Client: My target is an ArsR/SmtB family transcription factor from Streptomyces, possibly just one domain. Where does my 92-residue minibinder sit on it?

Target: MFKTLGDPVRLQLLMQLAERSGAEAAVHELADVGVSLATVSHHLKRLRCIGLIESRRDGRLIYYRLGVGVRAALMQILHQRSQVNVQ

Starting binder: ENVVEKALKKIKKIFKGDSEMKDIVKEMQDLFKDLKKLIKKKGFSSKKKRKVELSILKVFKRIFKNYLKKKGDKKKAKKVVKIFRKYIKKVQ

A model of the two together, with the target as the first chain:
């Protein structure tokens, strides 16, 4: 996590969603990004409103996932180490 | 000036007087500022940088297209897609 890069909470949340194998998470599954859960929820709703992430309800929980093509774009930037040097 | 920034500036001009669209464009401009810093820190080759920029342009195209279709503004949706396609071709 690169808080010293001036990373806003929105970018950190997008990157966490991109790194998950299922690319989906409820709010409580996201790592601490240095702000309240209410602030995290606000940013997730904002990201959904503009179309960067999508949501689905499963019982009482709301799960967020990256919109079409967003994960692929972010993964090109993140570049997982295990993928680079496997064999 | 980065091609993603150029595309967003053209989109912003189309939507003068549309406060909701201005908010969406500003959010994307702010997000791209952060992404641009991260991309620069990564030190990607020119080829890799273009591939990343291409992916971002395609995501932004989809977002604006979907938003405008949802509002029933098919004329502006076609105009937006045309602008993004122009910059996508420049990156390819």
């Amino acid at each position: 996590m690169f808080k010293t890069l001036g990373d806003p909470v929105r970018l950190q949340l997008l990157m966490q969603l991109a790194e998950r194998s299922g690319a989906e998470a409820a709010v409580h599954e996201l790592a601490d990004v240095g702000v309240s859960l209410a602030t995290v929820s606000h940013h997730l709703k904002r990201l959904r409103c503009i179309g960067l992430i999508e949501s689905r309800r499963d019982g009482r929980l709301i799960y967020y996932r990256l919109g079409v093509g967003v994960r692929a774009a972010l993964m090109q930037i993140l570049h997982q180490r295990s993928q680079v040097n496997v064999q | 000036e980065n091609v993603v920034e150029k595309a967003l500036k053209k989109i912003k001009k189309i939507f003068k007087g549309d406060s909701e669209m201005k908010d969406i464009v500003k959010e994307m401009q702010d997000l791209f500022k952060d992404l641009k810093k991260l991309i620069k820190k990564k030190g990607f080759s020119s080829k890799k940088k273009r591939k990343v920029e291409l992916s971002i342009l395609k995501v932004f195209k989809r977002i604006f297209k979907n938003y405008l279709k949802k509002k029933g503004d098919k004329k502006k949706a076609k105009k937006v897609v045309k602008i993004f396609r122009k910059y996508i071709k420049k990156v390819q």

Consultant: Binder helices 2 and 3 cover a largely hydrophobic patch including target L11, L14, I50, L52, V70 and I77, bordered by R10, R46 and Q76. All structures and outcomes here are computed, not measured.

Client: What does Y67->K do in binder helix 3?

Consultant: The variant is expected to be a stronger binder and becomes the incumbent. The tyrosine has no steady contact, whereas lysine hydrogen-bonds to the target's C49 backbone and rests against I50. Binder M28 also reaches I50. A flexible side chain may fit this edge better than a bulky ring.

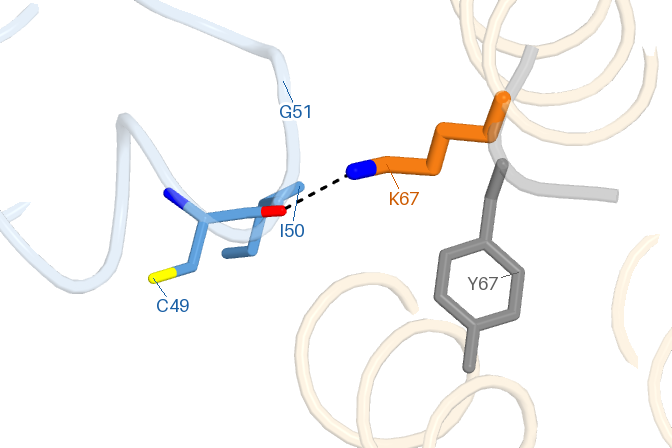
Y67->K beside target C49, I50 and G51, with the old side chain gray, the new orange and target residues blue. These views use one predicted model apiece and draw its polar contacts as dashes; a bond that most other predictions lack is treated as absent in the text.

Client: And I63->R, one turn earlier?

Consultant: The predicted effect is negative. Isoleucine lies against target G51 and L52. Arginine adds a hydrogen bond to G51's backbone and a salt bridge to E54 but leaves L52, while binder K67 loses I50. The polar gains probably cannot replace that hydrophobic fit.

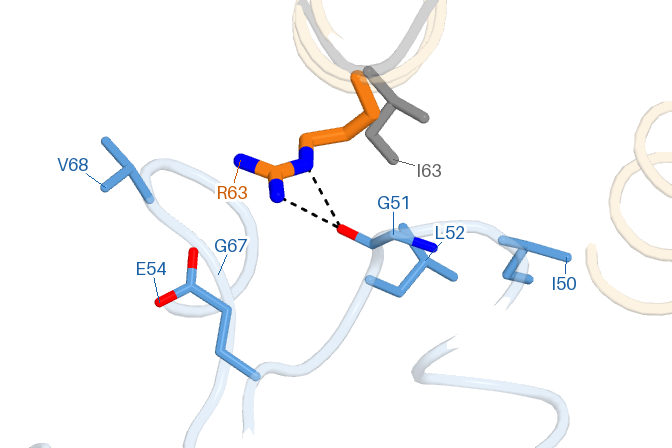
I63->R near target G51, L52 and E54.

Client: What about L38->A in helix 2?

Consultant: The modelled interface holds about level, so leucine stays. It nestles against target L11 and I77, which alanine only grazes, suggesting that this bulk is dispensable.

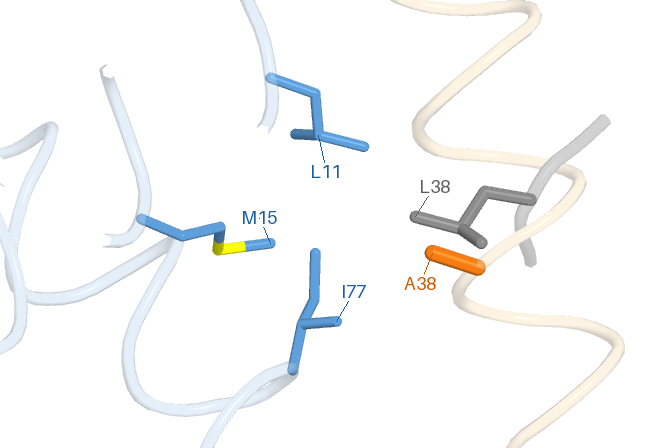
L38->A with target L11, M15 and I77.

Client: How about L38->I + V59->F?

Consultant: This variant is expected to be a weaker binder. Isoleucine trades target I77 for D7, P8 and L78. In helix 3, valine covers target G69 and V70, while phenylalanine spans L52, V70, A73 and I77. The binder shifts, with its L31 losing L14 and its I39 and F44 losing I77. The ring may be too large, but neither swap is isolated.

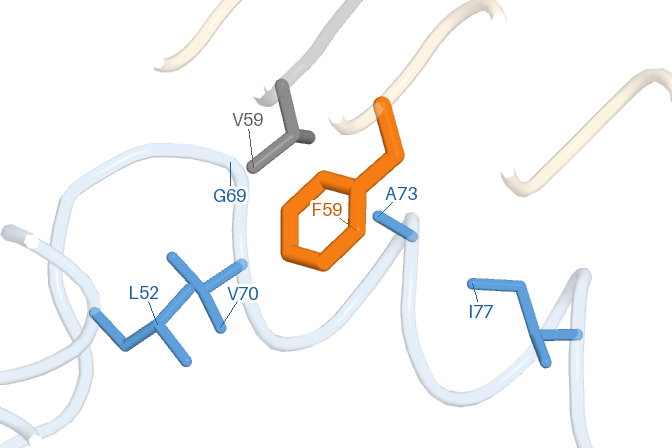
V59->F among target L52, G69, V70, A73 and I77.

Client: And R62->N + K76->N?

Consultant: The predicted effect is neutral, and the incumbent stands. Asparagine gives up the arginine's contact with target V68, apparently at little cost. Binder position 76, in helix 4, has no lasting contact either way.

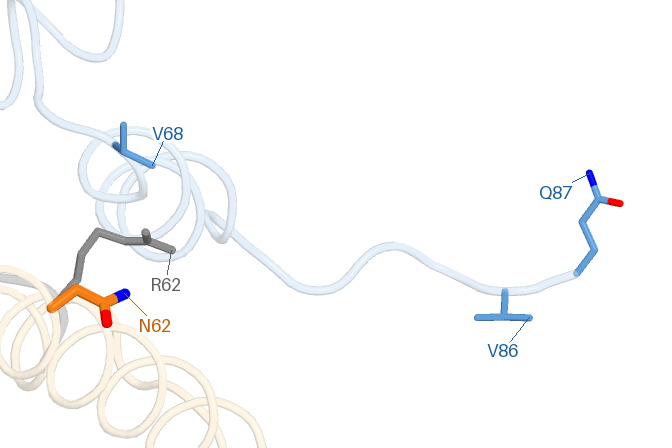
R62->N with target V68, V86 and Q87.

Client: What does L31->M do in helix 2?

Consultant: The modelled interface is much the same, so the swap is dropped. Leucine touches target L14, and methionine extends to R10 and L52 as well, without evident benefit.

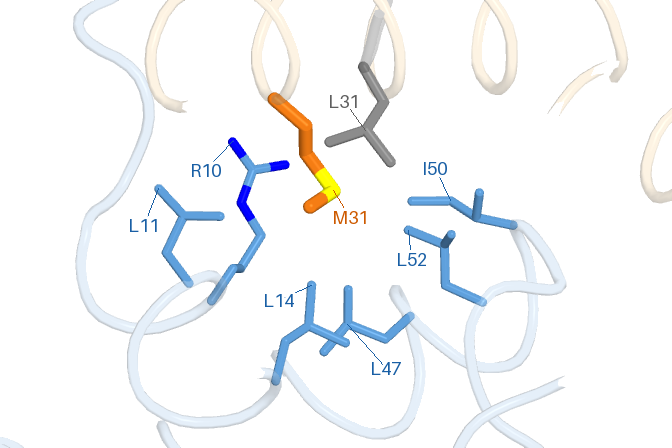
L31->M near target R10, L14 and L52.

Client: And L35->I, a turn further along?

Consultant: Predicted binding hardly changes, and leucine remains. The beta-branched isoleucine only brushes target L11, where leucine sits snugly, and binder I39 loses I77. That loosening seems tolerated.

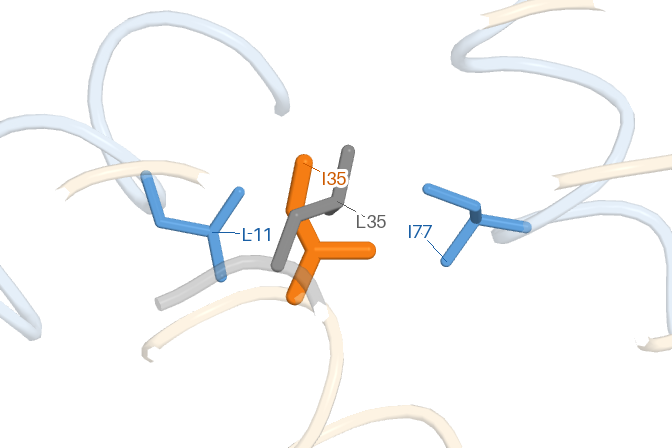
L35->I with target L11 and I77.

Client: What about L31->F?

Consultant: It is expected to bind about as well as the incumbent, which stays. Beyond leucine's L14, the ring reaches target L11, L47, I50 and L52. The binder shifts, forming salt bridges from its D30 to R46 and its K41 to D7, while its L38, I39 and F44 leave I77. Gains and losses may cancel.

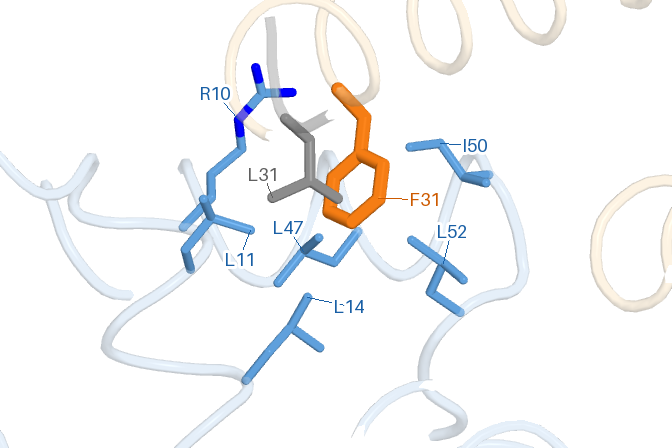
L31->F among target L11, L14, L47, I50 and L52.

Client: And D34->Q, also in helix 2?

Consultant: The modelled interface improves, making this the incumbent. Aspartate rests against target P8, while glutamine merely skims D7, P8 and L11, so contacts don't explain the gain. Removing a negative charge near D7 might help.

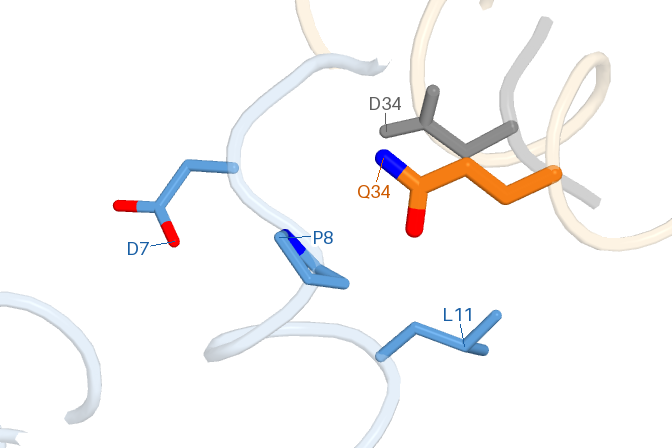
D34->Q beside target D7, P8 and L11.

Client: What happens with R62->N + K67->P?

Consultant: The predicted effect is negligible, and neither is kept. The arginine's contact with target V68 goes, as do the lysine's with C49 and I50, though binder I63 picks up I50. Perhaps the earlier gain at 67 owes more to removing tyrosine than to lysine's hydrogen bond.

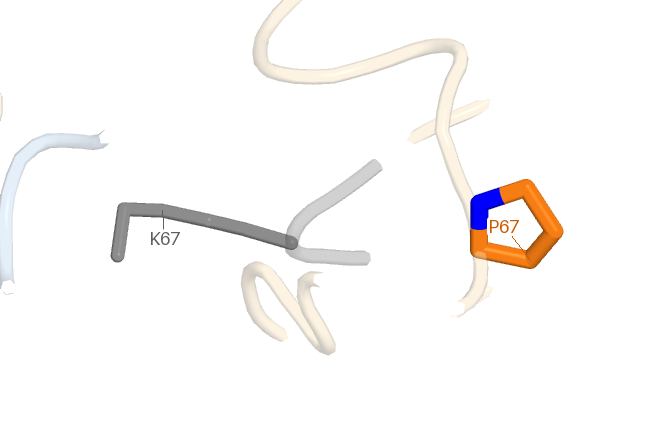
K67->P, with the old binder laid onto the new pose and no target residue close enough to draw.

Client: And I24->R + K48->R?

Consultant: The modelled interface deteriorates. In helix 2, isoleucine lightly touches target C49 and I50, and arginine hydrogen-bonds to both backbones. In helix 3, arginine 48 keeps lysine's bond to the target's Q76 backbone and adds H79's. These contacts don't explain the loss, and neither swap can be singled out.

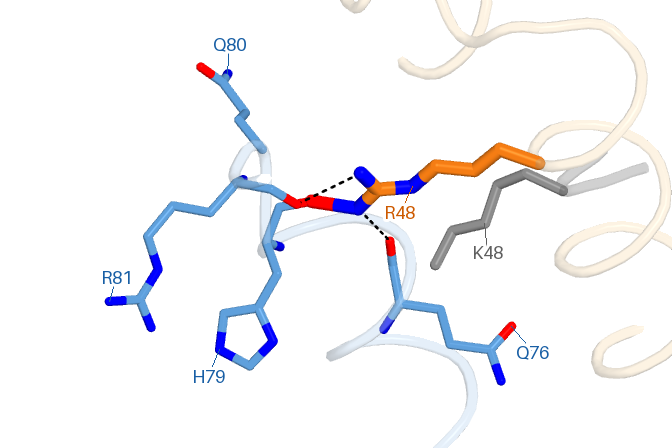
K48->R near target Q76, H79, Q80 and R81.

Client: What about D18->N in a binder loop?

Consultant: No real change is predicted, so aspartate stays. Neither residue engages the target steadily.

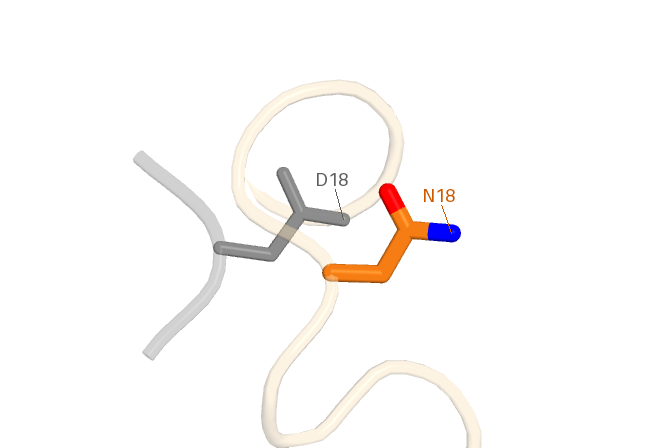
D18->N, with no target residue close enough to draw.

Client: And D23->E + K42->L, both in helix 2?

Consultant: The predicted effect is positive, and both join the incumbent. Glutamate just reaches target R46, where aspartate has no steady contact. Lysine 42 only grazes target I77, L78 and Q80, whereas leucine leans on R81, with a backbone hydrogen bond to Q80. Binder K48 switches its bond from Q76 to Q80. An uncharged side chain plausibly suits R81 better, but the credit belongs to the pair.

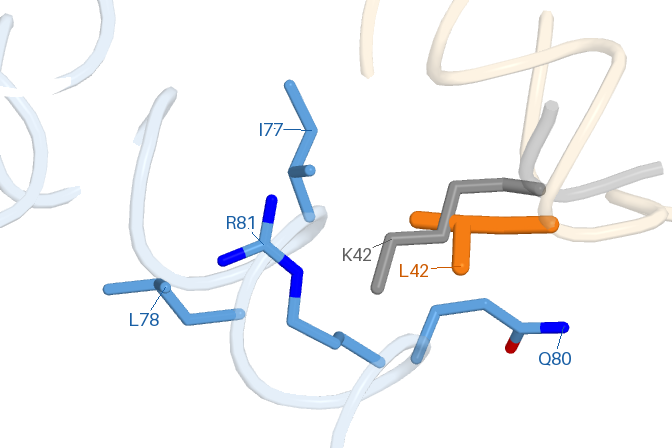
K42->L beside target I77, L78, Q80 and R81.

Client: How does K67->H fare?

Consultant: The modelled interface is essentially unchanged, and lysine is retained. Histidine keeps the bond to the target's C49 backbone and exchanges nonpolar contact with I50 for a bond to its backbone. This position seems permissive.

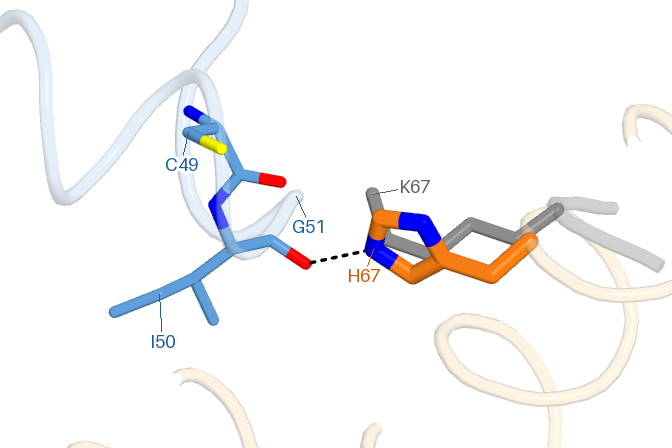
K67->H with target C49, I50 and G51.

Client: What about I24->L + F44->Y?

Consultant: The variant is expected to be a far weaker binder. Leucine touches target C49 as well as isoleucine's I50. In the loop after helix 2, phenylalanine lies against target I77 and Q80, while tyrosine keeps I77, hydrogen-bonding to its backbone, but leaves Q80. Binder I39 loses I77, and binder L42 and K48 lose their bonds to Q80. The hydroxyl may disrupt this corner, though the swap at 24 could contribute.

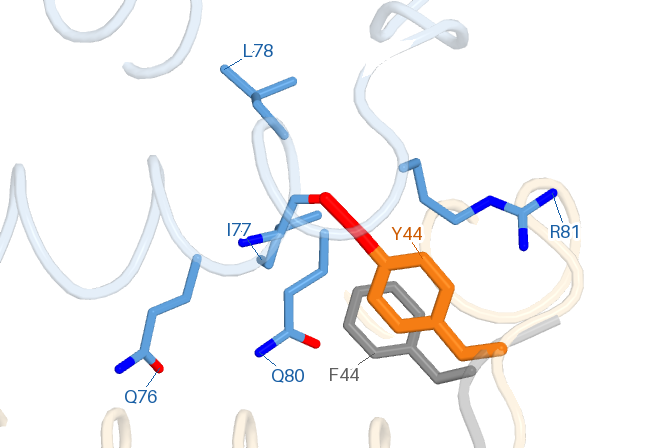
F44->Y near target I77, Q80 and R81.

Client: And G43->N in that loop?

Consultant: The predicted effect is neutral, so glycine stays. Both residues make only glancing contact with target Q80, although binder K51 now meets Q76.

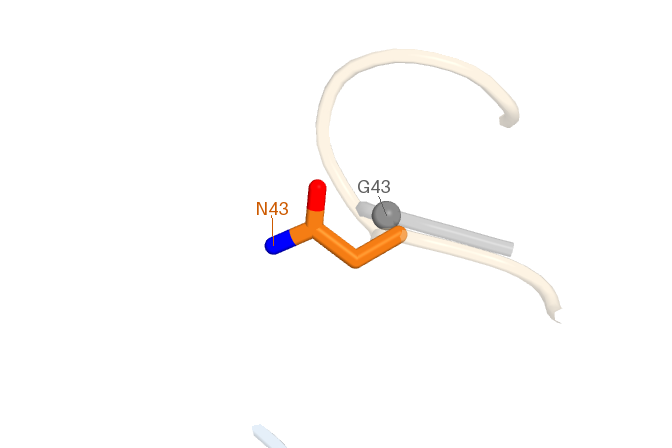
G43->N, with no target residue close enough to draw.

Client: Which design is best overall?

Consultant: The one carrying D23->E + D34->Q + K42->L + Y67->K. It is expected to be a far stronger binder than the start, and its interface is confidently modelled.

Final binder: ENVVEKALKKIKKIFKGDSEMKEIVKEMQDLFKQLKKLIKKLGFSSKKKRKVELSILKVFKRIFKNKLKKKGDKKKAKKVVKIFRKYIKKVQ

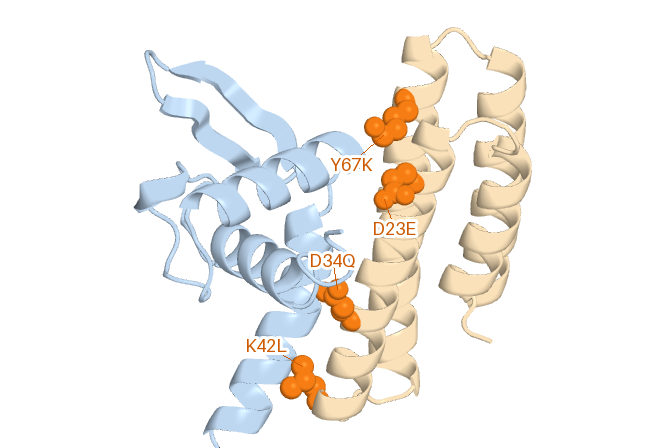
The final complex, with the target pale blue, the binder pale orange and side chains differing from the start as orange spheres.

Client: So what does this target want?

Consultant: The predictions favor a hydrophobic face with polar edges. Binder L31 and L35 cover target L14 and L11, while L38, I39, F44 and V52 surround I77. Binder I24 and M28 meet I50, V59 covers G69 and V70, and I63 covers G51 and L52. At the edges, acidic binder E27 pairs with target R10 and R46, S55 bonds to Q76, and K48 to Q80, though E27 and S55 are never varied.

They also favor glutamine over aspartate at binder 34, lysine or histidine over tyrosine at 67, and leucine at 42 together with glutamate at 23. Positions 31, 35 and 38 tolerate some hydrophobic changes. Avoid arginine at 63, and be wary of phenylalanine at 59, tyrosine at 44, arginine at 48 and replacing I24, each seen only in paired swaps. Extra hydrogen bonds alone are no guide to stronger predicted binding, particularly when existing hydrophobic contacts are lost.